# Designing a minibinder against the face of a four-helix bundle

How does a small protein cover a greasy patch that has acids around it? Nonpolar side chains benefit from leaving water, but a carboxylate is costly to bury without a partner. Our target, a four-helix bundle protein from Pseudomonadota, poses this problem with a largely helical surface on which aromatic and aliphatic residues lie among glutamates and glutamines.

The target sequence is: MGYIRPVDLEVYKRAFSVAIELHKLSLEWPKIEQYGGIADQIRRASKSICANLAEGLGKHMSAADKRKFVQIALGSAEETGVWLQFSVELGYLHASERERLAKEYGEICSMLYGLMQKIQ

The starting minibinder, 89 residues long, is: MVEKELKKFKKAVRKRLKIIIKGLPKIKSPEARKKYVEKNFKILIKLRRKAFEKFDLDGKLARELLDFFKKVFDKLIEAFREVNKEKSK

Modelled complex:
């Protein structure tokens, strides 16, 4: 049985790296956003990608469970994109940084979609 | 069967979005408008998560649902932006 640890997946590594970047960026946002606000939400959504990959791609998971968790990870990547757009509208994030990060999350979404297509 | 139930779900989400957008310009305070939009984004995100938990979607249907919610979120963001422009000094 060929098992690949979630942490060794390229999509996991990329999602982890950008989640850390967003954590650091969001620390600079207004205090009102740090507890229940946009900073809190974007940190949770971005990290949820890795958490759901780790849970869903665990050893001995059923195909149905794997698919469910990858679908949730996909949704979390799209949610992060929503919070990025909101952050620009509120003046917390420069548009050029949003564009760069949105491209990275686009790539992550594409990789997650490809992974989900391989689950039977 | 899943496509039929998903169609009903999307219709309910569209109805909610219309109500949210219709209510937005009625709010005069900028801070209240921000909180209103944030609250409704959270509600819509929860609805999306519930759909993925309830429906056993294949990759194609999951992509379609994600694209649907992207359009929903884009419409709410645009409505928020337009109201903010009308209130600018």
């Amino acid at each position: 049985m060929g098992y690949i640890r979630p942490v060794d997946l390229e999509v996991y590594k990329r999602a982890f790296s950008v989640a850390i970047e967003l954590h650091k960026l969001s620390l600079e946002w207004p205090k009102i956003e740090q507890y229940g606000g946009i900073a809190d939400q974007i940190r949770r959504a971005s990290k949820s990608i890795c958490a759901n990959l780790a849970e869903g791609l665990g050893k001995h998971m059923s195909a149905a469970d794997k698919r469910k968790f990858v679908q949730i990870a996909l949704g979390s990547a799209e949610e992060t994109g929503v919070w990025l757009q909101f952050s620009v509208e509120l003046g917390y994030l420069h548009a050029s940084e949003r564009e760069r990060l949105a491209k990275e999350y686009g790539e992550i979404c594409s990789m997650l979609y490809g992974l989900m297509q391989k689950i039977q | 069967m899943v496509e039929k139930e998903l169609k009903k779900f999307k219709k309910a989400v569209r109805k909610r979005l219309k109500i949210i957008i219709k209510g937005l310009p009625k709010i005069k305070s900028p801070e209240a408008r921000k909180k209103y939009v944030e609250k409704n984004f959270k509600i819509l995100i929860k609805l999306r998560r519930k759909a993925f938990e309830k429906f056993d979607l294949d990759g194609k249907l999951a992509r379609e649902l994600l694209d649907f919610f992207k359009k929903v979120f884009d419409k709410l963001i645009e409505a928020f932006r337009e109201v903010n422009k009308e209130k600018s000094k």

All the structures and effects on binding described here are calculated, and none is measured. Each design is compared with the parent sequence, the best one found up to that point.

At the outset, the binder's helices 2 and 3 lie across a nonpolar patch formed by the target's Val82, Trp83, Phe86 and Leu90. The target's Glu33, Glu78, Glu79 and Glu89 border it, and the interface extends to its Gln71, Tyr113 and Met116.

## The surface around the target's Glu33 and Phe86

Substituting the binder's Lys34 to Arg is predicted to diminish binding. In helix 2 of the parent, the lysine forms a salt bridge with the target's Glu33 and rests against Leu90. Arginine keeps the charge but ends in a broader, flatter group. The variant cannot be placed reliably on the target, so there are no new contacts to explain the loss. Lys34 stays.

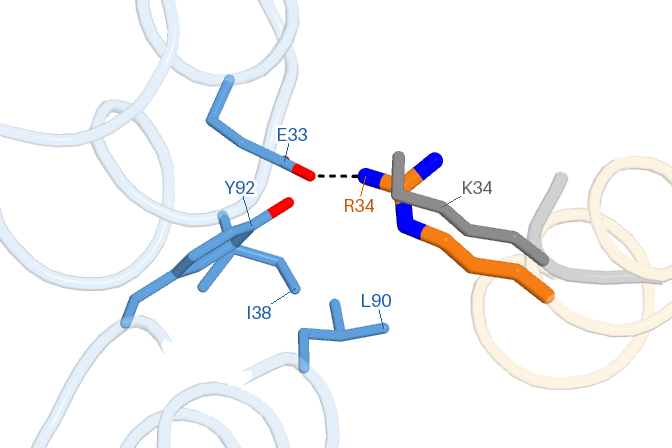
Lys34 to Arg near the target's Glu33, Ile38, Leu90 and Tyr92, with the old side chain in gray, the new one in orange and target residues in blue. These views use one predicted model apiece and draw its polar contacts as dashes; a bond that most other predictions lack is treated as absent in the text.

A design combining Glu38 to Ile in helix 2 with Phe80 to Glu in helix 3 ranks worse. The binder's Glu38 lies against the target's Ile38 and Phe86, close to the similarly charged Glu33, while its Phe80 covers Phe86, Glu89 and Leu90. The variant's position is uncertain. One substitution removes an acid from a nonpolar, acid-edged surface and the other introduces one, so Glu80 is a plausible culprit, but their effects cannot be separated. Neither is kept.

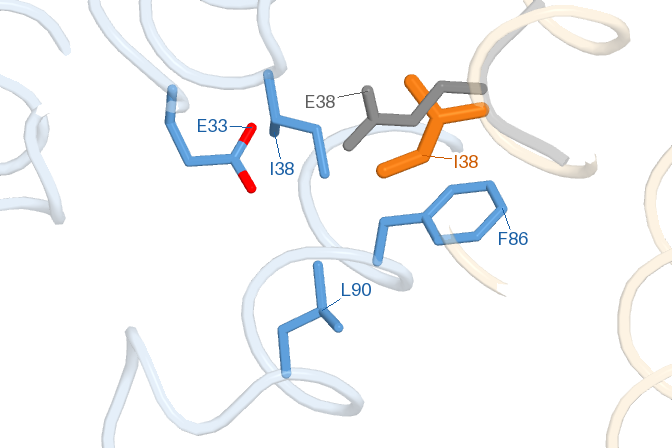
Glu38 to Ile, with the target's Glu33, Ile38, Phe86 and Leu90.

Glu38 to Phe, on its own, is predicted to boost binding greatly. The ring retains the contacts with the target's Ile38 and Phe86 and also reaches Gly36, Gly37, Gln41 and Trp83. It probably helps both by removing the repulsion with Glu33 and by covering a broad surface, which the glycines leave accessible. Although the binder's Lys42 loses contact with Gln41, and its Ala62 with Met116, this design becomes the parent.

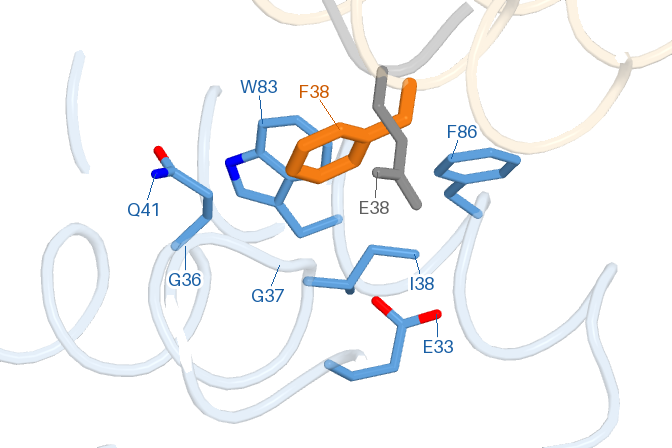
Glu38 to Phe among the target's Glu33, Gly36, Gly37, Ile38, Gln41, Trp83 and Phe86.

## The edges of the interface

With Lys70 to Arg and Phe80 to Tyr, both in the binder's helix 3, the modelled interface improves. Lys70 has no persistent partner, whereas Arg70 forms a salt bridge with the target's Glu78. Tyr80 meets the same Phe86, Glu89 and Leu90 as the phenylalanine, and the binder's Phe52 gains a backbone hydrogen bond to Gln71. The new ion pair is an attractive explanation, but the tyrosine may contribute too. Both substitutions are carried forward.

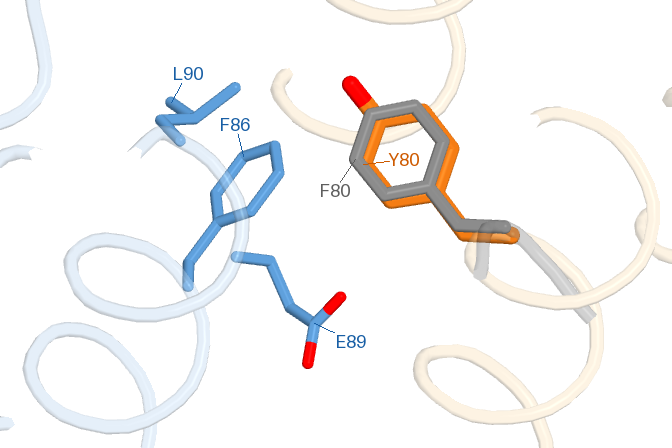
Phe80 to Tyr beside the target's Phe86, Glu89 and Leu90.

Changing the neighbouring Arg81 to Tyr is predicted to be severely damaging. The binder's arginine lies along the target's Glu89 and forms a salt bridge with it. Tyrosine cannot supply that positive charge, which may account for the loss, although the variant has no dependable placement in which to check. The parent keeps Arg81.

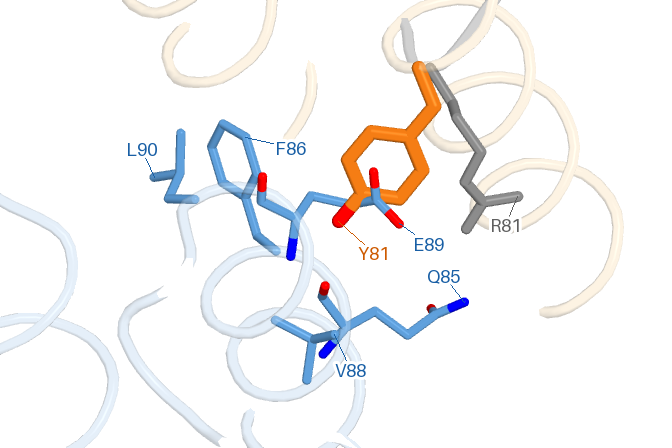
Arg81 to Tyr, with the variant laid onto the earlier design's pose near the target's Gln85, Phe86, Val88, Glu89 and Leu90.

The design with Glu31 to Asp ranks about level with the parent. This helix 2 residue only grazes the target's Ile32, and the shorter aspartate has no lasting contact, so little seems to depend on its reach. Backbone hydrogen bonds from the binder's Phe52 to Gln71 and from its Gly59 to Tyr113 also disappear, without evident cost. The substitution is not adopted.

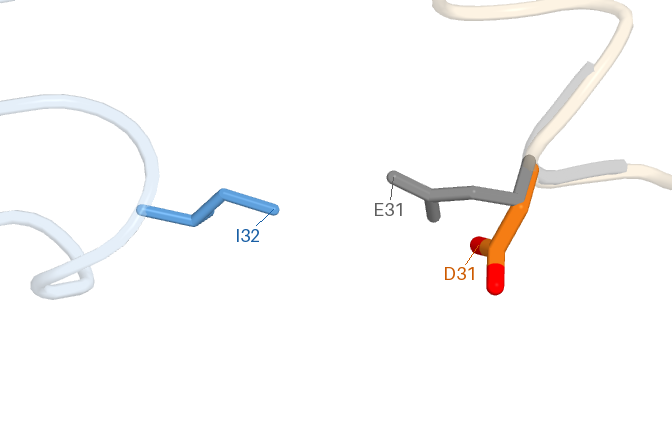
Glu31 to Asp next to the target's Ile32.

## The central patch around the target's Trp83

When the binder's Phe41 changes to Leu, the design ranks far better. Both side chains project from helix 2 onto the target's Val82, Trp83 and Phe86, so the identity of the partners does not explain the gain. Perhaps the smaller leucine fits between the helices with less strain than a rigid ring. An aromatic target surface does not always call for an aromatic partner. Leu41 enters the parent sequence.

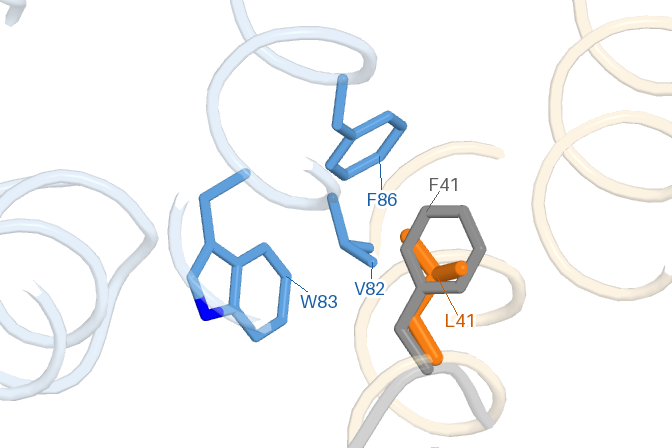
Phe41 to Leu against the target's Val82, Trp83 and Phe86.

Pairing Leu41 to Ile with Arg81 to Leu makes the modelled interface deteriorate sharply. Ile41, branched closer to the backbone, keeps the target's Trp83 and Phe86 but misses Val82. Leu81 still touches Glu89 but cannot form the salt bridge. The binder's Ile77 and Tyr80 also lose Glu89, and its Asp74 loses a hydrogen bond to Gln85. Either substitution could be responsible, though the result agrees with Tyr81 in suggesting that position 81 needs its charge. Both are discarded.

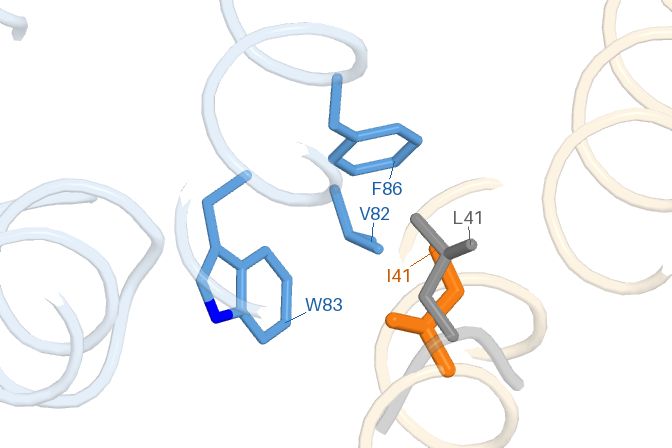
Leu41 to Ile, with the target's Val82, Trp83 and Phe86.

Phe38 to Leu is predicted to weaken binding. The binder's leucine still touches the target's Gly37, Trp83 and Phe86, but gives up the ring's contacts with Ile38 and Gln41. Being nonpolar therefore seems insufficient here, and the breadth of the ring appears to matter. The same exchange has opposite predicted effects at binder positions 38 and 41, just one helical turn apart. Phe38 remains.

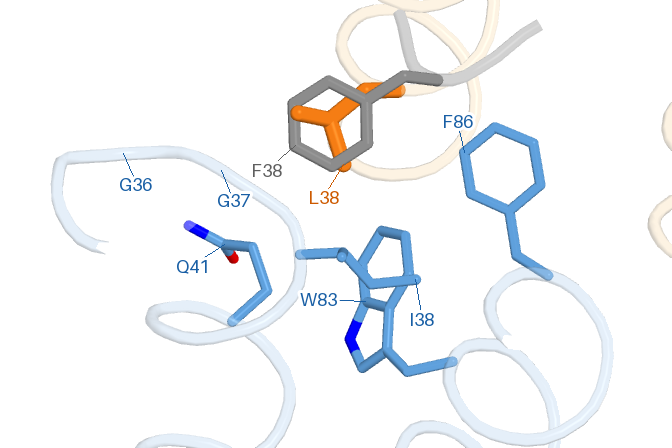
Phe38 to Leu among the target's Gly36, Gly37, Ile38, Gln41, Trp83 and Phe86.

## The stretch from the target's Gln71 to Glu79

Together, Phe52 to Ile in helix 2 and Ala62 to Ile in helix 3 are predicted to be advantageous. The binder's Phe52 leans on the target's Gln71, while Ile52 also meets Ile72 and makes a backbone hydrogen bond to Lys68. Ala62 has no stable contact in this parent, but the larger isoleucine reaches Gln71 and Met116. In addition, the binder's Phe55 gains a backbone hydrogen bond to Lys68, and its Lys42 regains Gln41. Closer aliphatic packing may explain the gain, though neither substitution can be credited alone. Both join the parent.

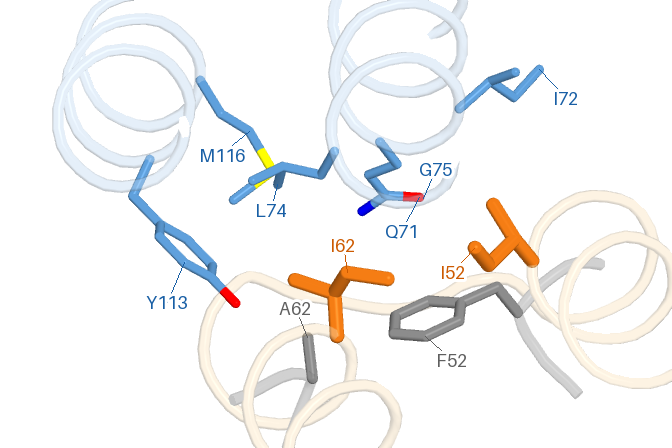
Phe52 to Ile and Ala62 to Ile near the target's Gln71, Ile72, Leu74, Gly75, Tyr113 and Met116.

Ile45 to Leu leaves predicted binding essentially unchanged. Either isomer spans the target's Glu79, Val82 and Trp83 from helix 2, while the binder's nearby Arg48 shifts its packing from Glu78 to Gly75. This position seems indifferent to where the side chain branches. Ile45 is retained.

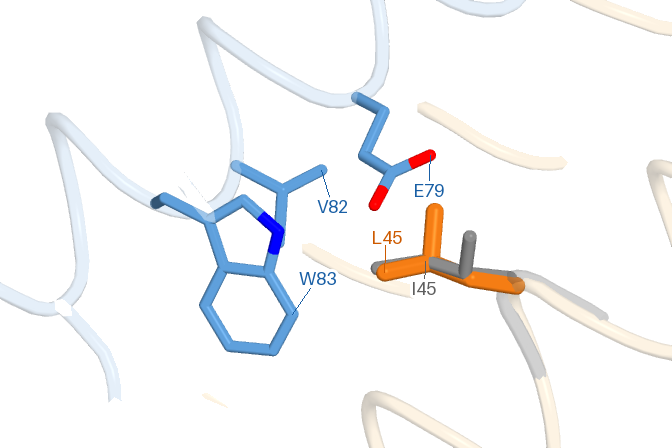
Ile45 to Leu against the target's Glu79, Val82 and Trp83.

The combination of Arg48 to Met and Arg63 to Lys is predicted to be tolerated, with no real gain or loss. The binder's Arg48 donates a hydrogen bond to the backbone of the target's Gly75 and lies against Glu78. Methionine gives up that bond but touches both residues, and Lys63 meets Tyr113 just as the arginine does. Elsewhere, the binder's Arg70 takes over from Leu66 in packing against Glu78, and Lys42 loses Gln41. The hydrogen bond appears replaceable in this setting. The parent is unchanged.

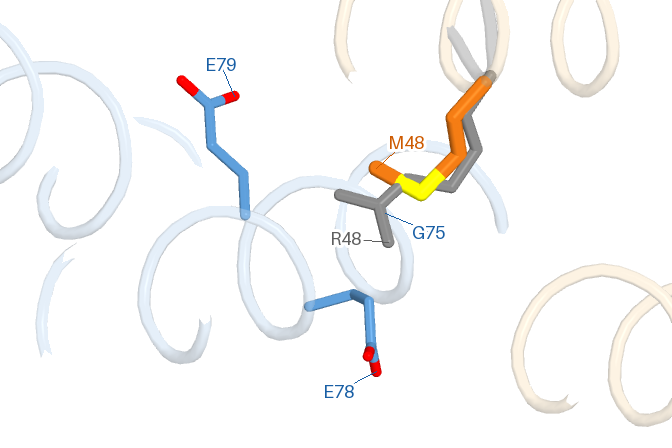
Arg48 to Met beside the target's Gly75, Glu78 and Glu79.

Shortening Leu66 to Val makes no appreciable difference to the ranking. From helix 3, valine still reaches the target's Leu74 and Glu78, although the binder's Ile62 loses Met116. A smaller nonpolar group is apparently enough here, but it brings no advantage, and Leu66 stays.

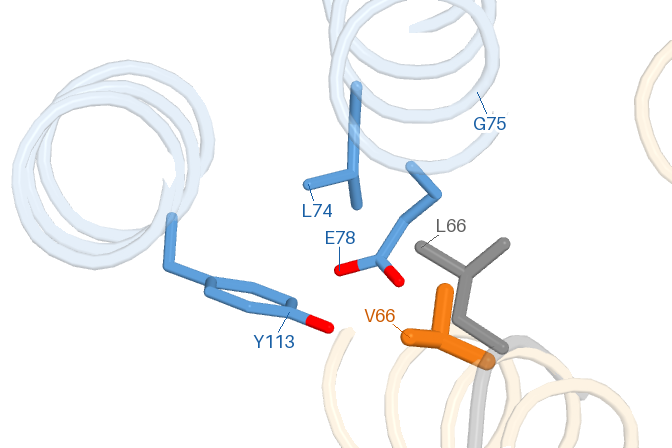
Leu66 to Val near the target's Leu74, Gly75, Glu78 and Tyr113.

With Arg63 to Gln, the modelled interface neither improves nor deteriorates. The binder's glutamine rests on the target's Tyr113, as arginine and lysine do. This suggests that the contact needs some side-chain length but no positive charge, unlike the pairing at position 81. Arg63 is kept.

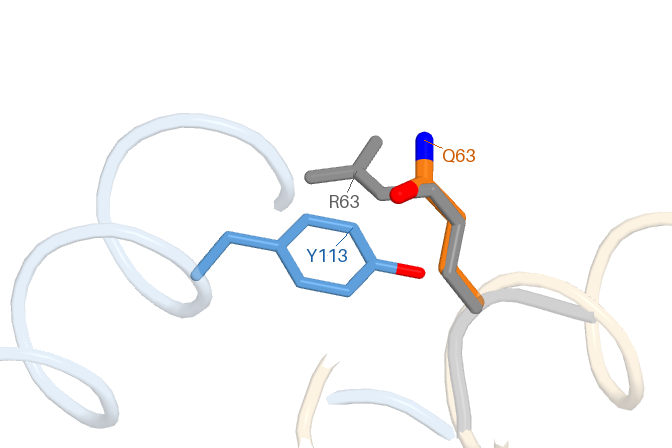
Arg63 to Gln against the target's Tyr113.

## The binder's aliphatic residues and their neighbours

A design carrying Ile45 to Arg and Ile77 to His ranks far worse. Arg45 forms a salt bridge with the target's Glu79 and a hydrogen bond with Gln41, but abandons the isoleucine's contacts with Val82 and Trp83. In helix 3, His77 hydrogen bonds to Glu89 and touches Phe86, while losing Gln85. The binder's Phe38, Leu41 and Lys42 also lose Gln41, Val82 and Trp83, respectively. The new polar bonds apparently fail to repay the lost packing, though the blame cannot be divided between the substitutions. Neither is adopted.

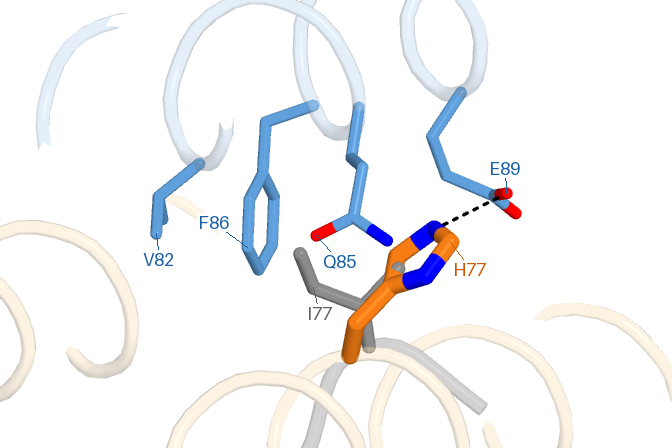
Ile77 to His, with the target's Val82, Gln85, Phe86 and Glu89.

Leu41 to Lys together with Arg48 to His is predicted to diminish binding greatly. Lys41 touches the same Val82, Trp83 and Phe86 of the target as leucine, but brings a charge into nonpolar surroundings. His48 touches Gly75, yet loses the hydrogen bond to its backbone and the contact with Glu78. The binder's Glu53 gains a contact with Ile72 and a backbone hydrogen bond to Lys68. Since position 48 accepts methionine in another design, burying the lysine is the likelier cause, though histidine may contribute. The parent stands.

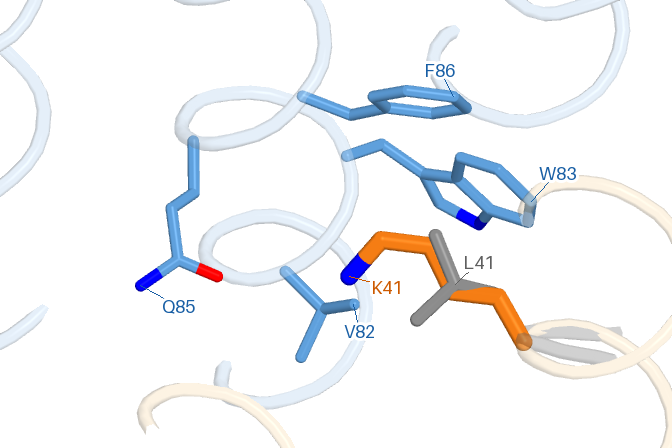
Leu41 to Lys among the target's Val82, Trp83, Gln85 and Phe86.

For Leu41 to Ser combined with Ile52 to Leu, the modelled interface deteriorates. The small, polar serine keeps the target's Trp83 and Phe86 but loses Val82. Leu52 only brushes Gln71 and Gly75, without the isoleucine's contact with Ile72 or its backbone hydrogen bond to Lys68. The binder's Phe38 also loses Phe86, its Lys42 loses Gln41, and its Arg48 no longer hydrogen bonds to Gly75. Looser packing at either position could explain the result, and both substitutions are dropped.

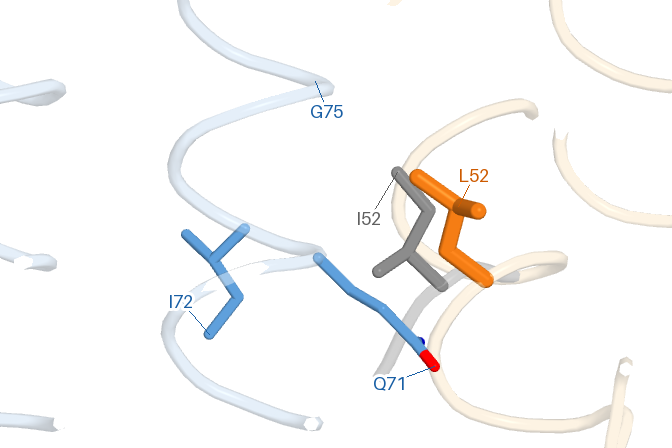
Ile52 to Leu near the target's Gln71, Ile72 and Gly75.

## The complete interface

The best design carries Glu38 to Phe, Phe41 to Leu, Phe52 to Ile, Ala62 to Ile, Lys70 to Arg and Phe80 to Tyr. It ranks far better than the starting minibinder, and its interface is predicted with confidence.

Its sequence is: MVEKELKKFKKAVRKRLKIIIKGLPKIKSPEARKKYVFKNLKILIKLRRKAIEKFDLDGKLIRELLDFFRKVFDKLIEAYREVNKEKSK

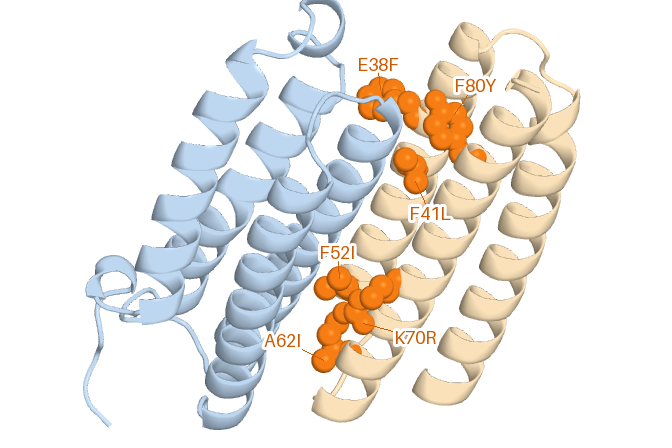
The whole final complex, with the target in pale blue, the binder in pale orange and the side chains that differ from the start as orange spheres.

The predictions favor a nonpolar centre with side chains matched in shape to each position. The strongest evidence is for a broad ring at binder position 38, reaching from the target's Gly37 to Trp83 and Phe86, and leucine at 41, over Val82, Trp83 and Phe86. Isoleucine or leucine suits binder position 45. Isoleucines at 52 and 62 are favored as a pair, covering the target's Gln71, Ile72 and Met116.

Around that centre, the predictions favor keeping the binder's Lys34 opposite Glu33 and Arg81 opposite Glu89. They also favor Arg70, opposite Glu78, in combination with Tyr80. Binder positions 31, 48, 63 and 66 allow some latitude.

The predictions argue against an acid at binder position 38, arginine at 34 and removal of the charge at 81. Less certainly, because the substitutions come in pairs, they discourage an acid at 80 and polar or charged residues at 41, 45 and 77, even when these make new hydrogen bonds or salt bridges.